Minibinder variants against a DUF1330 domain-containing protein

The target is a DUF1330 domain-containing protein from Actinomycetes.

Target sequence: MSAYVISEVRIRDESLAGQYMKLAAASIEKHGGRYVVRGAEPVVAEGDWDDDRRVVVVEFPDMKHLEDWYASSDYVEALKLRKDAVDRRLLFVHGVAPSNSER

Starting binder: SRLLIRLVAFVQENMSNEQIDLFHREKDAFFARLKAETGLSPAEDAGSPEINAAVIRLMRIFRERLRREGFPEAAAVKFRFIEQQ

In silico complex, binder last:
């Protein structure tokens, strides 16, 4: 059952954020992750939303792959840039089971 | 269940890049040895009591390494994570 990293991110430093995203993407791909949303500025239909925040959603094959990625040495070079590059709220959530229609 | 994730997040938020590098080297060596000796791994056995106990041992090893390297923050790492369990 797929698992998702959801990040609501505000850029502190655009150059460092670019470097962070390159390193993070490489680590995600190595661990079987796939970007579903890659730093998109959301359309706010209802509710309050911070003007500068972007949305990142990454799908992993399951929660175990996701957690292994987050704790991995492959991600650590990106994490060292993250504190100065962006502010974020980071969530790990389970997806739903695939439907019976061939997924 | 999520003890390793909480430890990694704590280390990332509270330690220098040098200490973060040291932590990941110690973590990788520790889990490589655990896998060789017992067959357990954090990816395959996540959330098990055995992996949680292993993470507590890793916290102790990392604290001792930081003390030997002269990084005074090591004692705080053990205390906070152990007390929150």
């Amino acid at each position: 059952m797929s698992a998702y990293v959801i990040s609501e991110v505000r850029i502190r430093d655009e150059s460092l954020a670019g470097q962070y995203m390159k390193l993070a993407a490489a680590s995600i791909e190595k661990h079987g992750g796939r970007y579903v949303v890659r730093g998109a500025e959301p359309v706010v239909a209802e509710g309050d939303w911070d003007d500068d925040r972007r949305v990142v959603v990454v799908e992993f094959p399951d929660m175990k792959h996701l957690e292994d990625w987050y704790a991995s040495s492959d991600y650590v070079e990106a994490l060292k840039l993250r504190k100065d590059a962006v502010d974020r709220r980071l969530l790990f959530v389970h997806g739903v089971a695939p439907s019976n229609s061939e997924r | 269940s999520r003890l390793l994730i909480r430890l990694v997040a704590f280390v990332q938020e509270n330690m220098s890049n040098e200490q973060i590098d040291l932590f990941h080297r110690e973590k990788d060596a520790f889990f490589a040895r655990l896998k060789a000796e017992t067959g357990l791994s954090p990816a395959e056995d996540a959330g098990s009591p055995e992996i949680n106990a292993a993470v507590i041992r890793l916290m102790r090893i990392f604290r001792e390494r930081l003390r030997r390297e002269g990084f005074p923050e090591a004692a705080a790492v053990k205390f906070r994570f152990i007390e929150q369990q």

Every structure and every change in binding here comes from prediction, not measurement.

Round 1 is Asn17→Asp + Ala43→Met, and predicted target engagement is comparable to that of the parent, the best design so far. Binder position 17, in helix 2, rests against target Lys80 either way. In a binder loop, Met43 lies against target Lys64 and Asp68, which alanine only grazes, but the pair brings no net benefit. The starting design remains the parent.

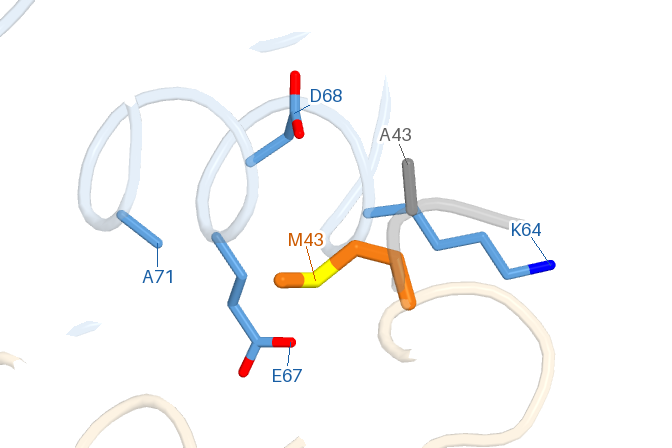
Ala43→Met, with the old side chain gray, the new one orange, and target Lys64, Glu67, Asp68 and Ala71 blue. Throughout, dashed lines are the polar contacts of just the one model drawn; the text counts only contacts that most of the models share.

Round 2, Asn17→Asp + Ala43→Ser, is likely an improvement. Ser43 touches target Lys64 and hydrogen-bonds to Asp68. Binder Ile5 and Glu44 gain contact with target Phe92 and Lys64, respectively, while binder Ala9 leaves target Tyr70. Only position 43 differs from round 1, suggesting that a small hydroxyl suits this charged patch better than a long nonpolar chain. Both mutations carry forward.

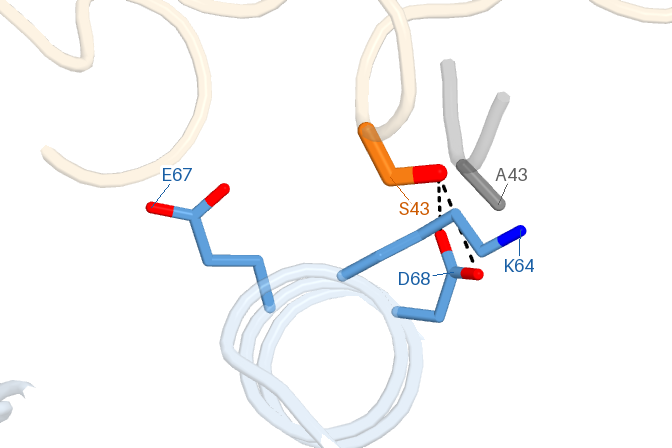
Ala43→Ser beside target Lys64, Glu67 and Asp68.

Round 3 is Gln12→Tyr + Ser43→Tyr, a step backward in predicted binding. In binder helix 1, Tyr12 keeps the contact with target Leu79 and adds Val76. Tyr43 lies against target Asp68 but gives up the hydrogen bond to it and the contact with Lys64. That loss may matter, though either ring could be responsible. The parent stays.

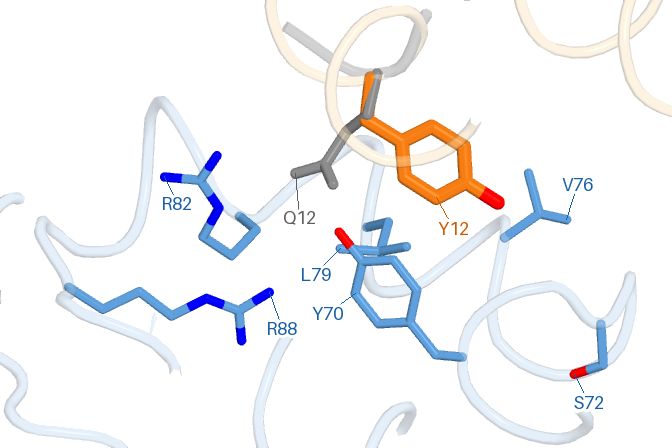
Gln12→Tyr among target Tyr70, Val76, Leu79 and Arg82.

Round 4 is Gln12→Phe + Ser43→Trp, and predicted engagement is greatly reduced. Phe12 reaches target Val76 and Leu79, while Trp43 spreads across target Lys64, Glu67, Asp68 and Ala71 and still hydrogen-bonds to Asp68. These broader contacts do not explain the drop, although bulky rings may fit poorly at one or both sites. Neither is kept.

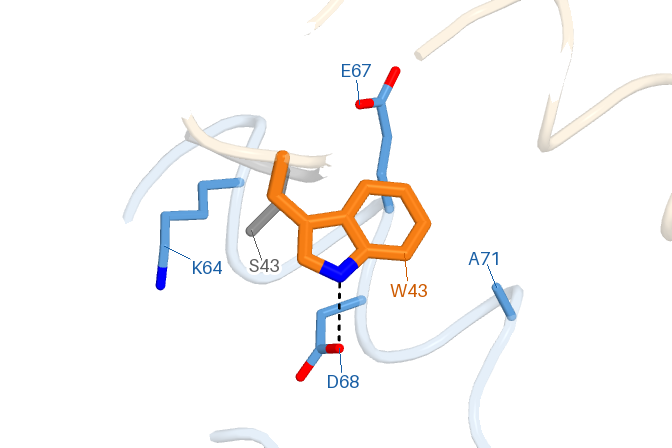
Ser43→Trp with target Lys64, Glu67, Asp68 and Ala71.

Round 5, Asp17→Asn + Asp21→Leu, is likely an improvement. The restored Asn17 hydrogen-bonds to target Asp84 and the backbone of Lys80; unlike aspartate, its amide can act as a donor. In binder helix 2, Asp21 forms a salt bridge with target Lys80 but sits near the like-charged Glu77. Leu21 removes that likely repulsion and leans on Lys80, presumably along its hydrocarbon stem.

Elsewhere, binder Arg2 gains a salt bridge to target Asp68, binder Ala9 returns to target Tyr70, and binder Gln12 gains a backbone hydrogen bond with target Arg82. The salt bridge from binder Glu13 to Arg82 disappears, as does the packing of binder Ile5 and Ser43 against target Phe92 and Lys64. The credit cannot be divided, and both mutations enter the parent.

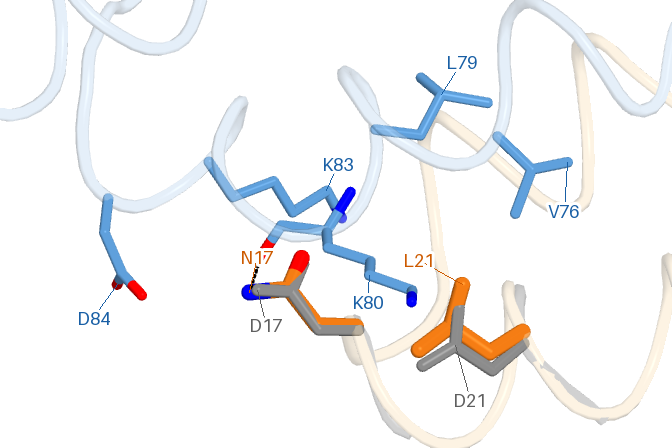
Asp17→Asn + Asp21→Leu near target Val76, Lys80 and Asp84, with the old binder laid onto the new pose.

Round 6 is Ile5→Val + Lys27→Glu, a large step backward in predicted binding. In the parent, Ile5 of helix 1 sits against target Glu67 and Tyr70, and Lys27 of helix 2 hydrogen-bonds to the backbone of target Ala71. Valine has less reach and glutamate cannot donate that bond, but the variant cannot be placed reliably on the target, so both explanations are tentative. The parent stays.

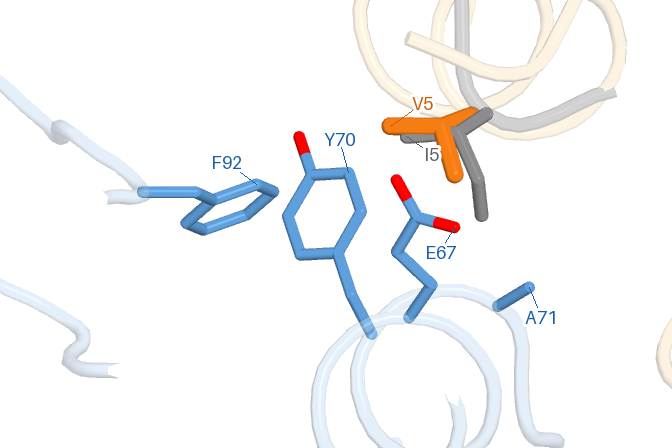
Ile5→Val with target Glu67, Tyr70, Ala71 and Phe92.

Round 7 is Leu21→Asp + Gly47→Thr, and computed engagement falls sharply. Asp21 regains the salt bridge to target Lys80, along with its proximity to Glu77. Binder Arg2 loses its bridge to target Asp68, and backbone hydrogen bonds with target Arg82 and Lys83 drop out. Binder loop position 47 has no lasting target contact in either form, making Asp21 the likelier cause. Both mutations are dropped.

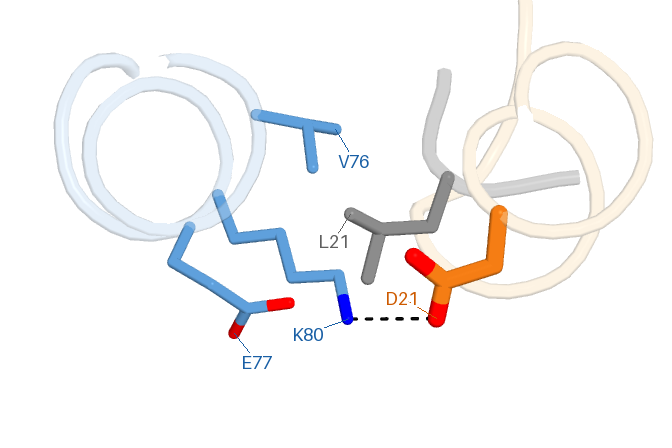
Leu21→Asp beside target Val76, Glu77 and Lys80.

Round 8, Ala9→Ser + Leu21→Ser, is likely a major setback. Ser9 stays against target Tyr70, and Ser21 trades leucine's packing for a hydrogen bond to target Lys80. The same links to target Asp68, Arg82 and Lys83 vanish as in round 7, although binder Glu13 recovers its salt bridge. Since serine is uncharged, the loss of nonpolar surface at 21 may matter in itself. The parent is unchanged.

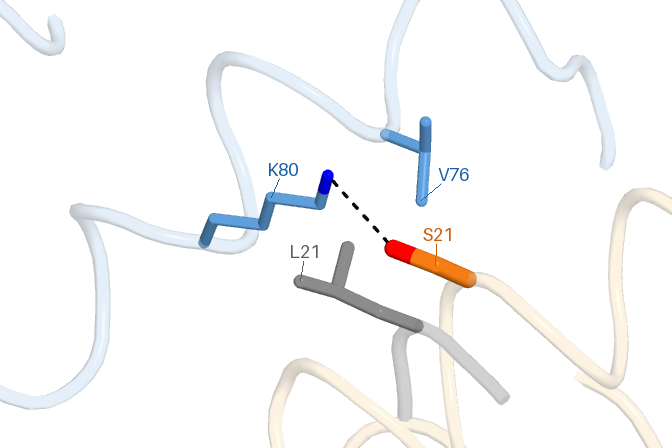
Leu21→Ser with target Val76 and Lys80.

Round 9 is Leu21→Ser + Pro49→Asp, a long step backward in modelled binding. No dependable placement emerges, so there are no new contacts to interpret. The parent's Pro49, in helix 3, makes no sustained contact with the target. Losing leucine against target Lys80 is again a plausible cause, though replacing proline could also affect the fold. Neither is kept.

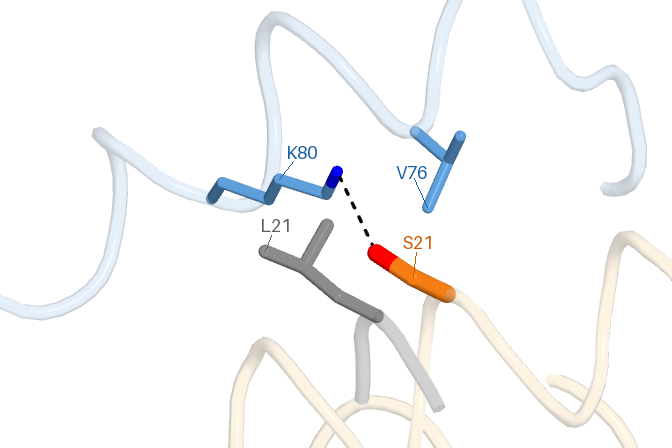
Leu21→Ser shown near target Val76 and Lys80.

Round 10 is Lys27→Phe alone, and predicted engagement is much reduced. Lysine hydrogen-bonds to the backbone of target Ala71, whereas the ring has no donor and only brushes that residue. Binder Gln12 rearranges its hydrogen bonds, leaving target Tyr70, and binder Asn17 loses the backbone of target Lys80. Despite new bonds elsewhere, the result suggests that Lys27 helps hold the interface in register. Lysine stays.

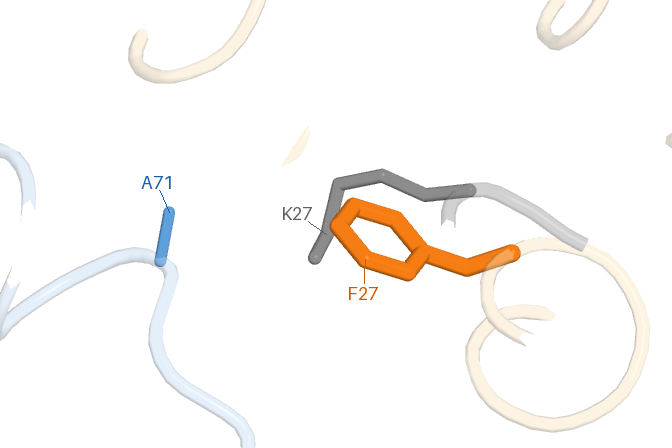
Lys27→Phe beside target Ala71.

Round 11, Arg2→Tyr, is likely a major setback. Near the binder's N-terminus, Arg2 forms salt bridges with target Glu67 and Asp68. Tyrosine still touches Glu67 but has no charge to pair with either. Binder Ser43 also loses its side-chain hydrogen bonds, gaining a backbone bond with target Lys64 instead. This acidic patch appears to favor a positive partner, and arginine stays.

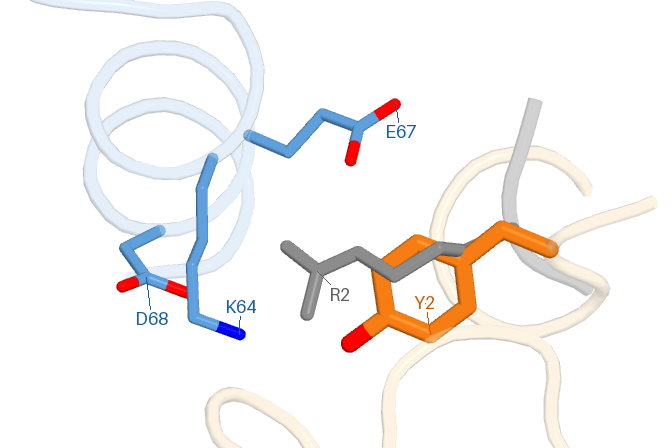
Arg2→Tyr with target Lys64, Glu67 and Asp68.

Round 12 is Gln12→Met + Ile20→Lys, a large step backward in expected binding. The parent's Gln12 hydrogen-bonds to target Tyr70 and touches Leu79, while its Ile20, in helix 2, rests on target Lys83. Methionine lacks the amide, and lysine would put like charges together. Either could hurt, but the variant's position is too uncertain to tell. The parent holds.

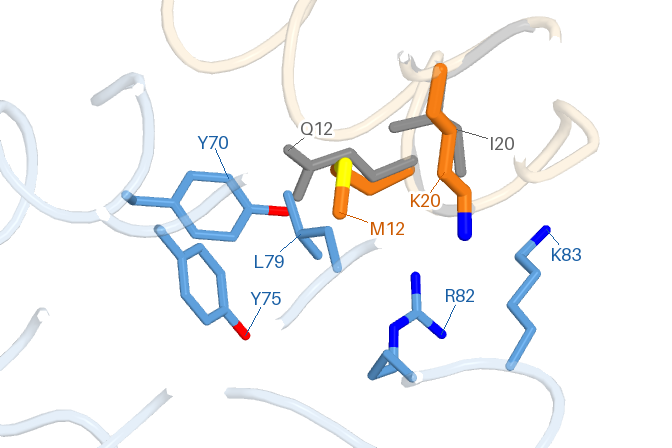
Gln12→Met + Ile20→Lys near target Tyr70, Leu79, Arg82 and Lys83, with the variant laid onto the parent's pose.

Round 13 is Ile5→Lys + Asn14→Glu, and modelled engagement drops steeply. The binder adopts a different pose. Position 5 loses its hold on target Glu67 and Tyr70, and position 14, also in helix 1, loses a glancing contact with target Lys83. A charge may be poorly tolerated where isoleucine meets the aromatic ring, though Glu14 could contribute. Both are discarded.

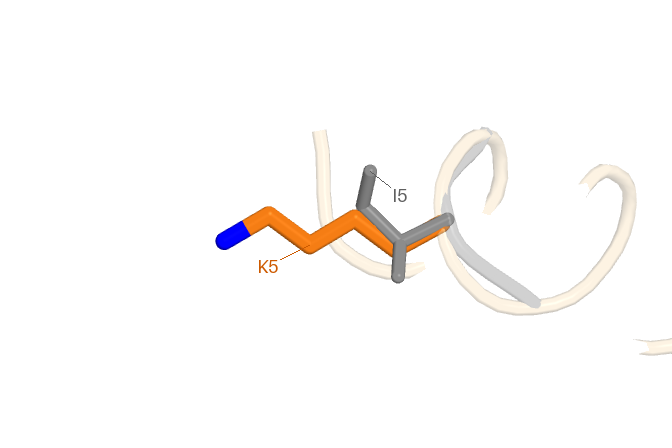
Ile5→Lys, with the old binder laid onto the new pose and no target residue close enough to draw.

Round 14, Arg2→Met + Ile5→Thr, is likely a setback. Met2 touches target Glu67 and makes a backbone hydrogen bond with it, but the salt bridges are gone. Thr5 keeps isoleucine's contacts, adds target Phe92 and hydrogen-bonds to Glu67. These additions apparently fail to make up for the lost charge, the lost nonpolar surface, or both. The parent stays.

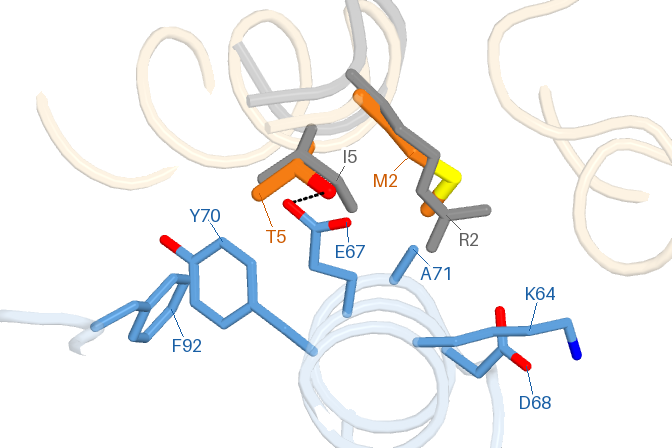
Arg2→Met + Ile5→Thr among target Glu67, Asp68, Tyr70 and Phe92.

Round 15 is Ile5→Leu + Leu21→Tyr, a step backward in computed binding. Leu5 keeps target Glu67 but loses Tyr70. Tyr21 covers target Val76 as well as Lys80, and binder Asn17, Ile20 and Ser43 also gain contacts. Isoleucine's branching may fit better at 5, or the ring may be too large at 21; the pair does not distinguish these. Neither carries forward.

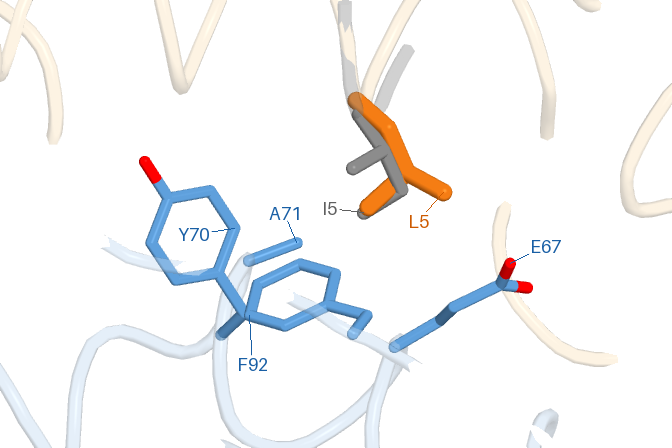
Ile5→Leu with target Glu67, Tyr70, Ala71 and Phe92.

Round 16 is Gln12→Asn, and predicted engagement improves on the parent. Asn12 retains the hydrogen bond to target Tyr70, the contact with Leu79 and the backbone bond with Arg82. It gives up packing against Tyr70 and a backbone bond with target Lys83. The contacts alone do not explain the gain, but a shorter amide may fit more easily or lose less freedom on binding. This variant becomes the parent.

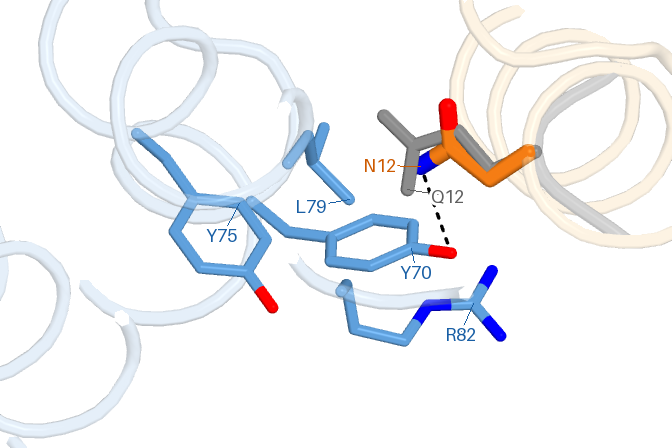
Gln12→Asn among target Tyr70, Tyr75, Leu79 and Arg82.

Round 17, Leu21→Tyr + Asp28→Pro, is likely a severe setback. Tyr21 stays against target Lys80, while Pro28 loses aspartate's faint contact with target Ser73. Binder Asn12 leaves target Leu79, and binder Ser43 loses its hydrogen bonds to target Lys64 and Asp68. Proline may distort helix 2, though tyrosine could share the blame. Both are dropped.

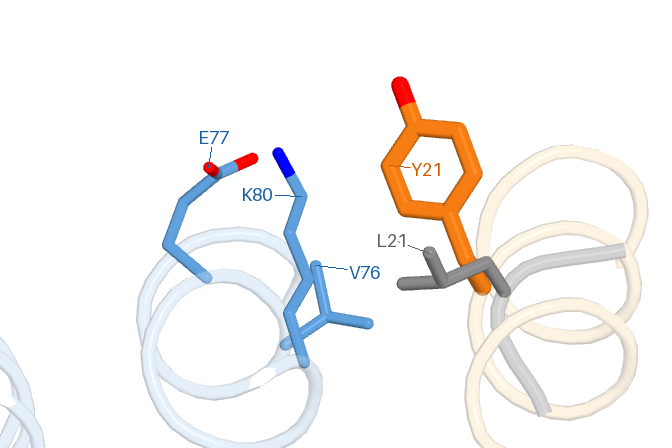
Leu21→Tyr beside target Val76, Glu77 and Lys80.

Round 18 is Ala9→Leu + Asn12→His, a large step backward in predicted binding. Leu9 touches target Tyr70, as alanine does. His12 keeps the Tyr70 hydrogen bond and lies against both that ring and target Leu79, but loses the backbone bond with Arg82. Although binder helix 2 gains contacts, the larger side chains may crowd Tyr70. The parent stays.

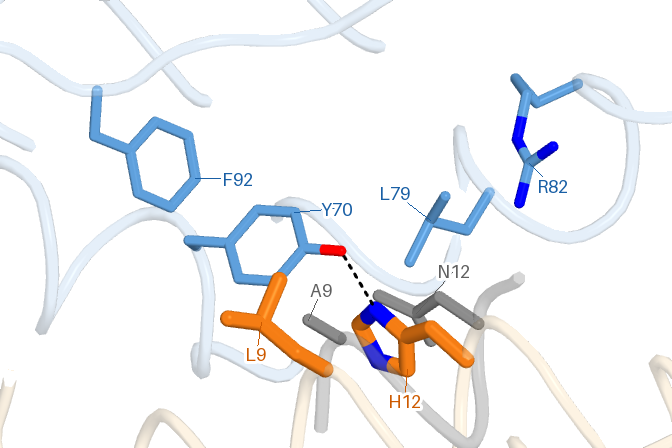
Ala9→Leu + Asn12→His with target Tyr70, Leu79, Arg82 and Phe92.

The best design is the round 16 variant, which differs from the start by Gln12→Asn + Asp21→Leu + Ala43→Ser. Its predicted binding is far better than the start's, and its interface is modelled with confidence.

Final binder: SRLLIRLVAFVNENMSNEQILLFHREKDAFFARLKAETGLSPSEDAGSPEINAAVIRLMRIFRERLRREGFPEAAAVKFRFIEQQ

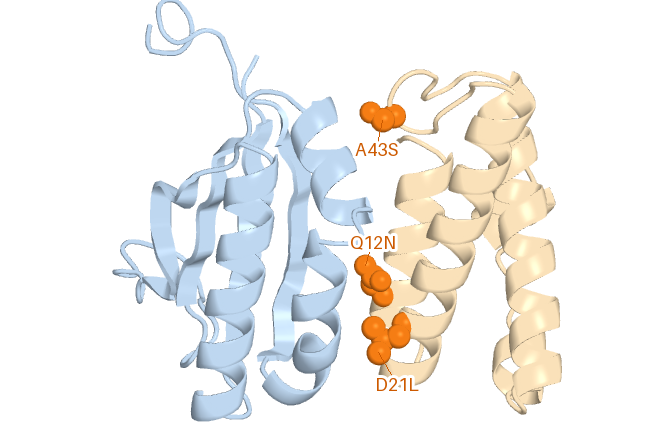
The whole final complex, with the target pale blue, the binder pale orange and the side chains that differ from the start as orange spheres.

The predictions favor a binder that meets target Glu67 and Asp68 with a positive charge, Arg2, and links target Lys64 and Asp68 through a small hydroxyl, Ser43. Along binder helix 1, they favor nonpolar Ile5 against target Glu67, compact Val8 and Ala9 against target Tyr70, and a short amide at 12 that hydrogen-bonds to Tyr70. Binder Glu13 and Met15 add backbone bonds with target Lys83. In helix 2, the preferred arrangement has Asn17 bonding to target Asp84 and the Lys80 backbone, aliphatic Leu21 against target Lys80, His24 against target Val76, and Lys27 donating to the backbone of target Ala71.

The clearest things to avoid are tyrosine in place of binder Arg2 and phenylalanine in place of Lys27, each tested alone. Paired mutations also argue, less directly, against rings at 12, 21 or 43, aspartate or serine at 21, replacement of Ile5 or Ala9, and proline within helix 2. On this target, predicted binding appears to reward side chains of matching size and chemistry more than added bulk or extra contacts.